Designing an antibody against a DUF6968 domain-containing protein

The target, from Pseudonocardiaceae: MDEHFPTEVVASRKLVGPNGPITVSIGRPRPFDETDPEGDHHCPVRIEGLEEDPVDLSVAGVDSLQALILALGAIGDRVGSARQDLSFLGRPELGLLASQRVSPESTVLSVRMSTA

The starting antibody Fv, with heavy and light chains each numbered sequentially: VH: EVQLVESGPALVKPTQTLTLTCSFSGFSKRKSKMFLSWIRQPPGKALEWLALIYLGSSSSYITYSSSLKTRLTISKDTSKSQVVLTMTNMDPVDTATYYCARHLKWNYYFYYAFDLWGRGTLVTVSS VL: QPVLTQPPSASGTPGQRVTISCSGSSSNIGNYEFSWYQQVPGTAPKLLIYGDDFRSSGVPDRFSGSKSATSASLAISGLQSEDEADYYCAASEGGSIYVAVFGGGTKLTVL

A model of the two together, with the target as the first chain:
């Protein structure tokens, strides 16, 4: 609530939807405690054009890598749950991760990508 | 064993500032890197989340309920194993039991649930 | 942020299965992660279910959670007199740690 999407975007993707362009953005993971740069991190996510208002998420992880990986999963899960006819570069395969929590202690992340 | 204990005044007059303290104990060094929240419950009514704070070493990540954020301040003193909530301009509608609660951190994941609660402290706001 | 609606009361007899629902003000709650709490009057809430359907430590397997596109549910099988309590759902936006919203609570009576 108090944190806006940060100024440093690490990666983004533009999608085409039925109501116009959609932009997904992921920001640099940052520690929850700035004095502990190797501690727990949060990774900001913004999705514009998918819903009436921008979607802003902050995804926690035990380090910067986990926060980043889980943020990629959150992007894919949020886009997928909207159940819209979306395309990337003219194709329906969006190249986004999907996550599935298989136990309290493990999550599977997957992506389908064209081999052609 | 980790425990959370709320303390503060039982009675506050309207317009006064409420200060609540959550004392935590039994923290392992690994589990001290987690979130605590304040949650309140008016008598006979639903729970309402107020604020959270990350229990880091010196700096803090903090979030407030959007509806109450102008009235709330949360801080920590890790040397005393305490989290402090201050709420300004108290009103009779703020009468509630105030809880301190820990966010669940299971292995490598943060879950958005409260797995440990203090017993709560009832605060009555009355003239 | 959603408003979570629970039935104000539910009841059952010992041995039966009871389901308590939690529905959002929006039609799609798939983006939210749910937890469930038991509160015996005069005591603090106790976590039962987190992550939609994982049981908290020490919670009997007769408690279970589930989620559909439009609602979350807590089921209690083999109902016991000790299950008489208030039950709250809570939701947070999936992947976000900032905000929890609670339902209004359901008073469960064991007849």
């Amino acid at each position: 609530m108090d944190e806006h999407f940060p100024t440093e975007v690490v990666a983004s993707r533009k999608l085409v939807g039925p109501n116009g362009p959609i932009t997904v953005s992921i920001g640099r993971p940052r520690p929850f405690d700035e004095t502990d740069p190797e501690g727990d991190h949060h990774c900001p996510v913004r999705i514009e054009g998918l819903e009436e208002d921008p979607v802003d998420l902050s995804v926690a992880g035990v380090d910067s890598l986990q926060a980043l990986i889980l943020a990629l999963g959150a992007i894919g899960d949020r886009v997928g749950s909207a159940r819209q006819d979306l395309s990337f570069l003219g194709r329906p395969e969006l190249g986004l991760l999907a996550s599935q929590r298989v136990s309290p202690e493990s999550t599977v992340l997957s992506v389908r990508m064209s081999t052609a | 064993e980790v425990q959370l204990v709320e303390s503060g005044p039982a009675l506050v007059k309207p317009t006064q500032t409420l200060t609540l303290t959550c004392s935590f104990s039994g923290f392992s060094k690994r589990k001290s890197k987690m979130f605590l929240s304040w949650i309140r419950q008016p008598p006979g009514k639903a729970l309402e989340w107020l604020a959270l704070i990350y229990l880091g070493s010196s700096s803090s990540y903090i979030t407030y309920s959007s509806s109450l954020k102008t009235r709330l301040t949360i801080s920590k003193d890790t040397s005393k194993s305490q989290v402090v909530l201050t709420m300004t301009n108290m009103d009779p509608v703020d009468t509630a039991t105030y809880y301190c609660a820990r966010h669940l951190k299971w292995n490598y994941y943060f879950y958005y649930a409260f797995d440990l609660w203090g017993r709560g402290t009832l605060v009555t706001v009355s003239s | 942020q959603p408003v979570l609606t629970q039935p104000p009361s539910a009841s059952g007899t010992p041995g039966q299965r009871v389901t308590i629902s939690c529905s959002g003000s929006s039609s799609n709650i798939g983006n939210y992660e749910f937890s469930w709490y038991q509160q015996v009057p005069g005591t603090a809430p106790k976590l039962l279910i987190y992550g939609d359907d994982f049981r908290s430590s020490g919670v009997p397997d007769r408690f279970s959670g589930s989620k559909s596109a439009t609602s979350a549910s807590l089921a209690i099988s083999g109902l016991q007199s000790e299950d008489e309590a208030d039950y709250y759902c809570a939701a947070s936006e999936g992947g976000s740690i900032y905000v929890a919203v609670f339902g209004g609570g359901t008073k469960l009576t064991v007849l």

Every structure and binding outcome here is a prediction, with no experimental measurement behind it.

1. Heavy Y54 (CDR-H2) packs against target F32 and D40 and hydrogen-bonds to D40, heavy G56 grazes target D33, and heavy N107 (CDR-H3) hydrogen-bonds to target E105. Are heavy Y54N, G56R and N107D together enhancing, neutral or detrimental? Result: strongly detrimental to predicted affinity. The variant has no reliable pose to inspect, though losing the Y54 ring is a plausible cause. The starting design remains the current lead.

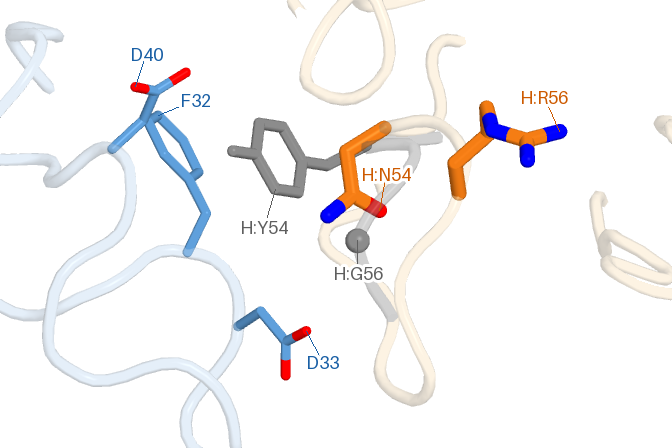
Heavy Y54N and G56R with target F32, D33 and D40, showing old side chains in gray, new in orange and target residues in blue. Here and below, any dashes link polar atoms that lie close in one sampled model; some don't hold up in repeat predictions, and the text doesn't count them.

2. Heavy S59 hydrogen-bonds to target D33 and the E34 backbone, while heavy F110 (CDR-H3) lies against target D40 and A60–V62. Do heavy S59N and F110V push affinity up or down? Result: neither direction, the prediction suggests, so neither is kept. N59 only brushes the target and V110 makes no lasting contact. Why these losses cost so little is unclear.

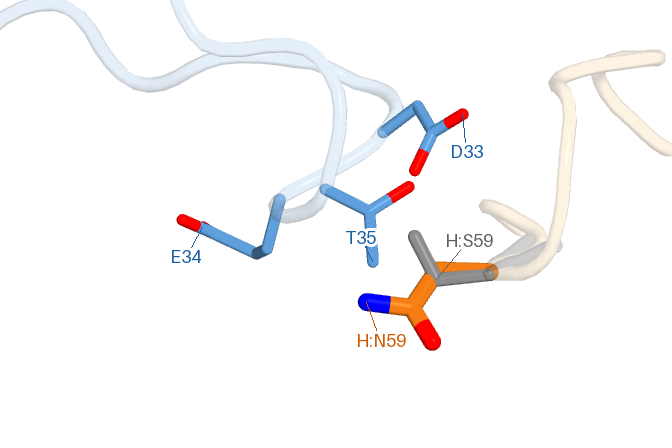
Heavy S59N with target D33, E34 and T35.

3. Heavy S58 hydrogen-bonds to target T35, light N28 (CDR-L1) bonds to the target S81 backbone, and light G95 (CDR-L3) skims target S58 and V59. Would heavy S58N with light N28Y and G95Y compromise the antibody's hold? Result: unlikely; the predicted hold tightens, and this becomes the current lead. Light Y95 packs against target L70, S99 and R101, hydrogen-bonds to T107 and pairs backbones with A60. Light Y28 rests on target S81 and R83, and heavy N58 on T35. The rings probably fill unused surface, although no mutation can be credited alone.

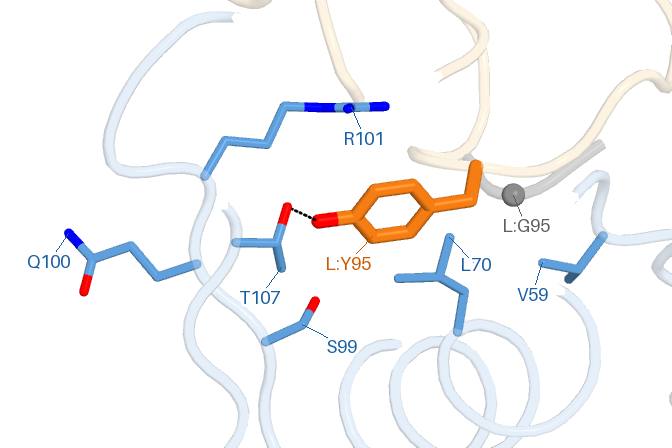
Light G95Y with target V59, L70, S99, Q100, R101 and T107.

4. Heavy Y54 touches target F32 and D40, heavy Y109 covers target Q66, L70, E105 and S106, and light I97 meets target F32 and S58. Do heavy Y54V, heavy Y109D and light I97T make the association less stable? Result: yes, much less stable as modelled, and they are dropped. Heavy V54 loses target D40, while light T97 retains only a backbone bond to target S58. Heavy D109 gains a salt bridge to target R101, which apparently cannot repay the lost packing.

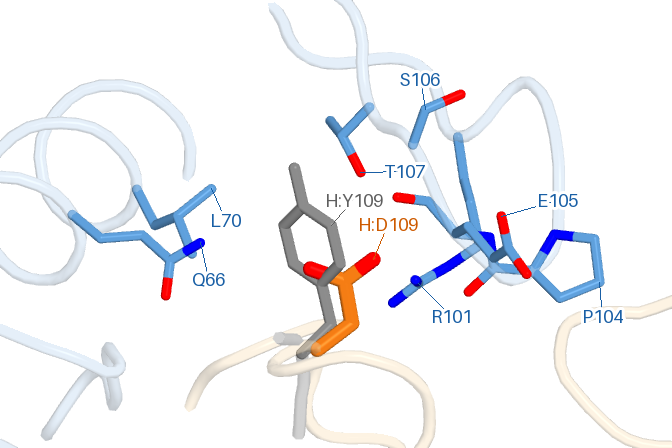
Heavy Y109D with target Q66, L70, R101 and P104–T107.

5. Heavy Y61 (CDR-H2) leans on target F32 and H42, and light Y98 (CDR-L3) on target E3, L57 and S58. Do heavy Y61K and light Y98F favour or disfavour binding? Result: they heavily disfavour predicted binding, leaving the current lead unchanged. Heavy K61 keeps only target F32, and light F98 only target S58. A flexible, charged lysine may be a poor substitute for a ring beside two aromatic residues.

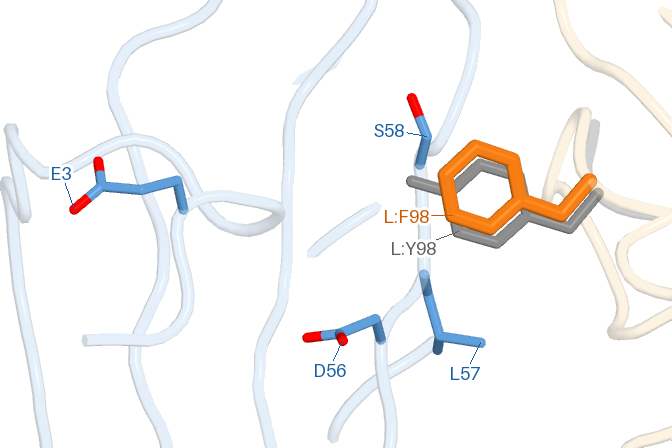
Light Y98F with target E3, D56, L57 and S58.

6. Light Y28 sits against target S81 and R83, and light framework residue Y50 against target P104. Are light Y28P and Y50L favourable or unfavourable? Result: very unfavourable for predicted binding, so both are discarded. Light P28 reaches only target S81, and light L50 has no persistent contact. Flat rings pack well against arginine and proline, so either loss could matter.

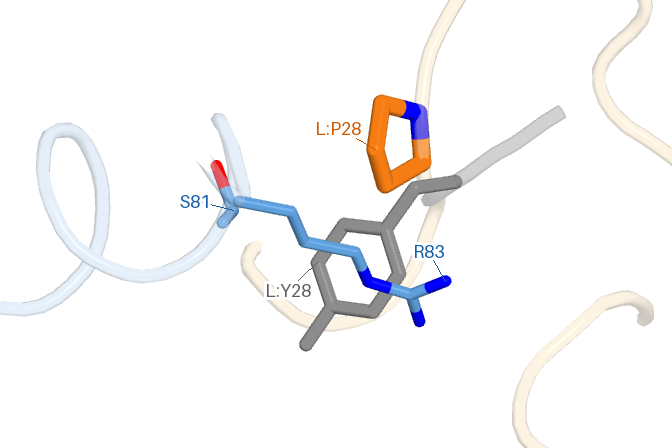
Light Y28P with target S81 and R83.

7. Heavy R30 (CDR-H1) has no stable target contact, while heavy K105 (CDR-H3) forms a salt bridge with target D40. How would you classify heavy R30D with K105R: enhancing, neutral or detrimental? Result: enhancing for predicted affinity, and both enter the current lead. Heavy D30 stays uninvolved and R105 preserves the bridge. Arginine can engage a carboxylate through two nitrogens, which may help, but the contacts do not settle the cause.

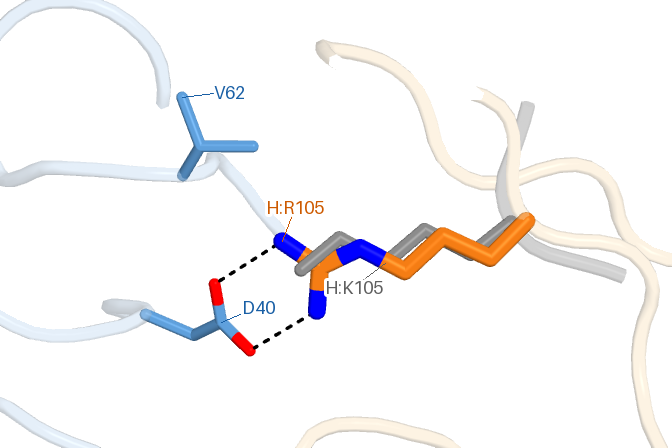
Heavy K105R with target D40 and V62.

8. Light N31 (CDR-L1) packs on target D77 and S81, and light I97 on target F32 and S58–A60. In your opinion, do light N31K and I97T move affinity up or down? Result: down, by prediction, so the current lead stands. Light K31 bridges to target E51 but also approaches target R78, where like charges may repel. Light T97 scarcely reaches target S58.

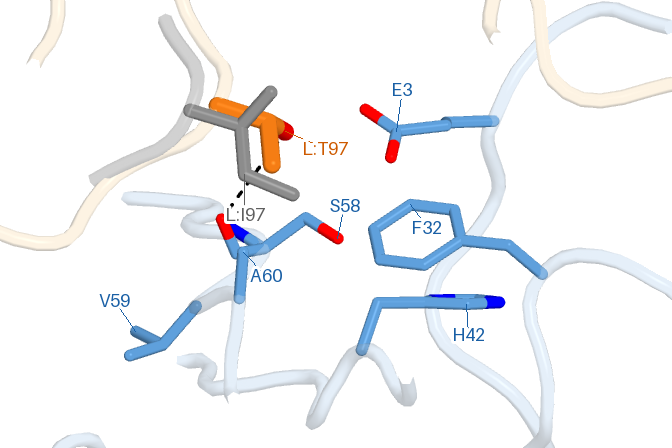
Light I97T with target E3, F32, H42, S58, V59 and A60.

9. Heavy R105 pairs with target D40, and light F54 (CDR-L2) contacts target R101, S103 and P104. Would heavy R105N and light F54Y loosen the hold? Result: yes, the prediction is a severe loosening, and neither is adopted. Light Y54 hydrogen-bonds to the target S103 backbone but leaves R101. Heavy N105 loses steady contact altogether, and the missing salt bridge is a likely culprit.

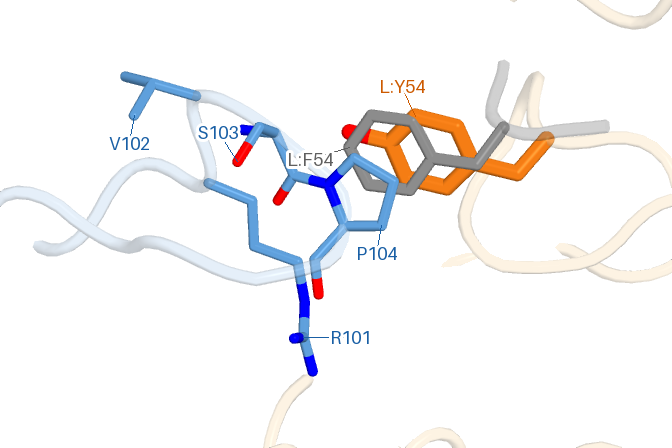
Light F54Y with target R101–P104.

10. Heavy K33 (CDR-H1) just reaches target D36 and D40, while heavy F110 packs against target D40, A60 and G61. Do heavy K33Y and F110S destabilize the association? Result: yes, greatly in the computed complex, so both are dropped. Heavy Y33 finds no regular partner, S110 merely grazes target R101, and Y54 loses target D40. Since the variant with heavy F110V held level, serine's small, polar side chain or the lost positive charge may matter more than the missing ring.

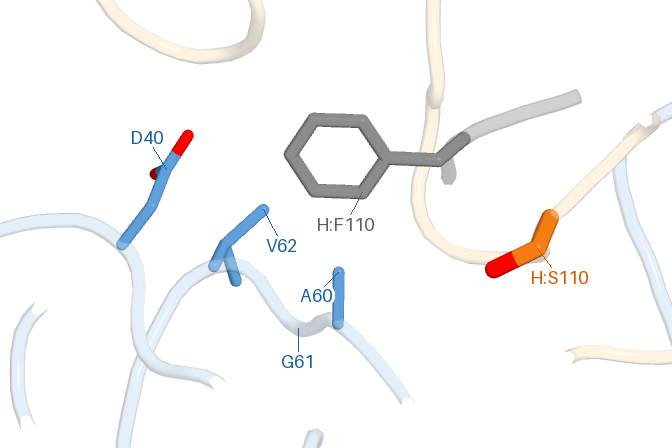
Heavy F110S with target D40, A60, G61 and V62.

11. Heavy W106 (CDR-H3) packs on target P104 and E105, heavy Y112 brushes target A60, and light Y98 now lacks steady contact. Is binding favoured or disfavoured by heavy W106T, heavy Y112F and light Y98T? Result: predicted binding is favoured, making this the current lead. Heavy T106 keeps the packing and hydrogen-bonds to target E105 and the P104 backbone. The heavy N107 and Y108 backbones also bond to target E105, while heavy F112 and light T98 make little or no contact. A small hydroxyl side chain may let the loop settle closer, though it is not tested alone.

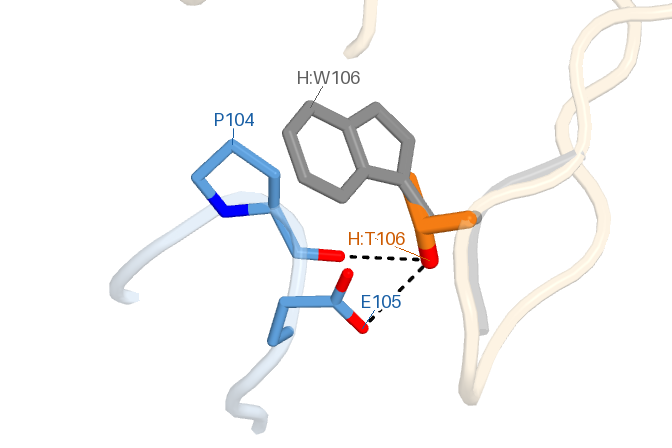
Heavy W106T with target P104 and E105.

12. Heavy G56 has no lasting contact, the heavy N107 backbone bonds to target E105, and light I97 touches target A60 and pairs backbones with target S58. Is heavy G56P with heavy N107D and light I97T favourable or unfavourable? Result: neither; predicted binding looks neutral, and the current lead stays. Heavy P56 and D107 only skim target D33 and V62, respectively. Light T97 keeps the backbone bond, which needs no particular side chain. Earlier setbacks involving N107D or I97T may therefore owe more to the accompanying mutations.

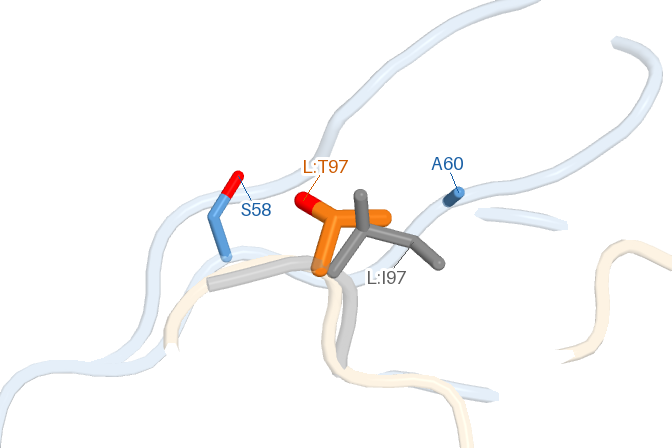
Light I97T with target S58 and A60.

13. Heavy Y111 (CDR-H3) packs against and hydrogen-bonds to target R101 and P104, while light F54 spans target R101–P104. Are heavy Y111R and light F54L enhancing, neutral or detrimental? Result: about neutral for predicted affinity, and they are not carried forward. Heavy R111 brings a like charge near target R101, and light L54 retains only target P104. New bonds to target R101, from the light G51 backbone and a light D53 salt bridge, may compensate.

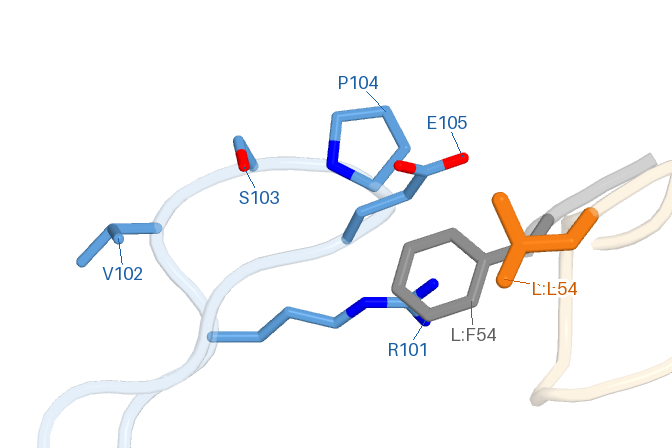
Light F54L with target R101–E105.

14. Heavy S59 touches target F32 and D33, light F54 covers target R101–P104, and light I97 meets target S58 and A60. Which way do heavy S59E, light F54N and light I97L push affinity? Result: down in the prediction, so the current lead remains. Light L97 preserves its contacts, and light N54 keeps just target P104, as leucine did. Heavy E59 lands near target E34, making repulsion from this acidic loop a reasonable suspect.

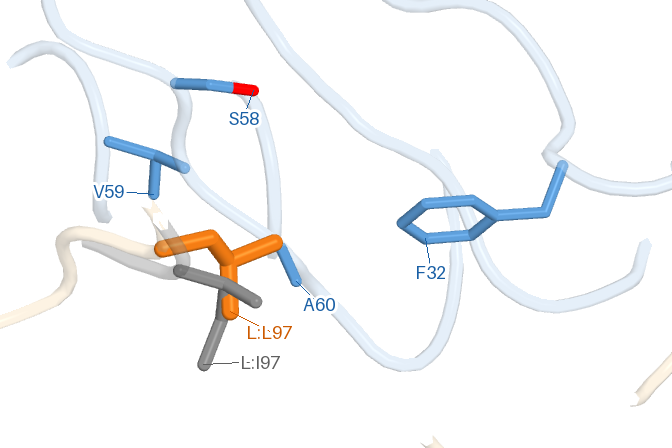
Light I97L with target F32, S58, V59 and A60.

15. Heavy F35 (CDR-H1) packs on target F32, and light Y28 on target S81 and R83. Would heavy F35L and light Y28F compromise the hold? Result: unlikely; the predicted hold stays about the same, and neither is retained. Heavy L35 makes only slight contact with target F32. Light F28 keeps both partners, suggesting that the ring matters more than its hydroxyl.

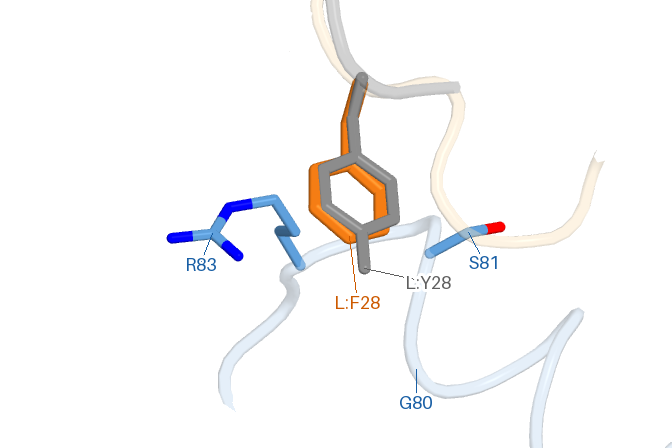
Light Y28F with target G80, S81 and R83.

The best design is variant 11, predicted to bind far better than the start, with a confidently modelled interface. It carries heavy R30D, S58N, K105R, W106T and Y112F, and light N28Y, G95Y and Y98T.

Its sequence: VH: EVQLVESGPALVKPTQTLTLTCSFSGFSKDKSKMFLSWIRQPPGKALEWLALIYLGSNSSYITYSSSLKTRLTISKDTSKSQVVLTMTNMDPVDTATYYCARHLRTNYYFYFAFDLWGRGTLVTVSS VL: QPVLTQPPSASGTPGQRVTISCSGSSSYIGNYEFSWYQQVPGTAPKLLIYGDDFRSSGVPDRFSGSKSATSASLAISGLQSEDEADYYCAASEGYSITVAVFGGGTKLTVL

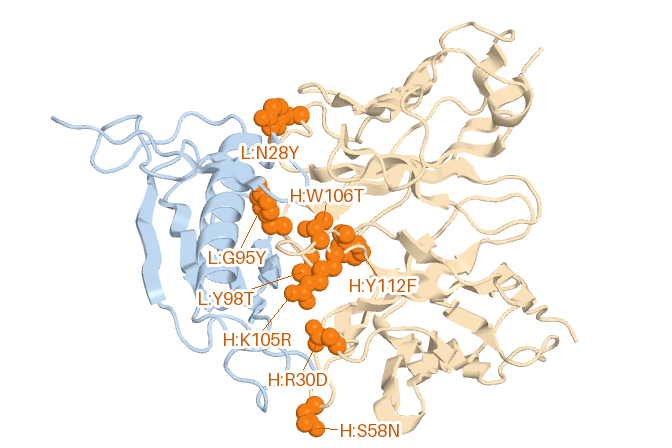
The final complex, with the target pale blue, the antibody pale orange and side chains that differ from the start as orange spheres.

Because mutations come in groups, lessons about single positions remain inferences. Around target F32, D40 and H42, the predictions favour tyrosines at heavy 54 and 61 and a positive charge, preferably arginine, at heavy 105. Along target L70 and S99–T107, they favour tyrosines at light 95, light 50 and heavy 109, with a small hydrogen-bonding threonine at heavy 106. Target S81 and R83 appear to suit an aromatic ring at light 28, while the target's S58–A60 strand offers backbone pairing to light 95 and 97. The predictions argue against shrinking those aromatic residues, removing the salt bridge to target D40, or placing an acid at heavy 59 beside target E34 or a lysine at light 31 beside target R78.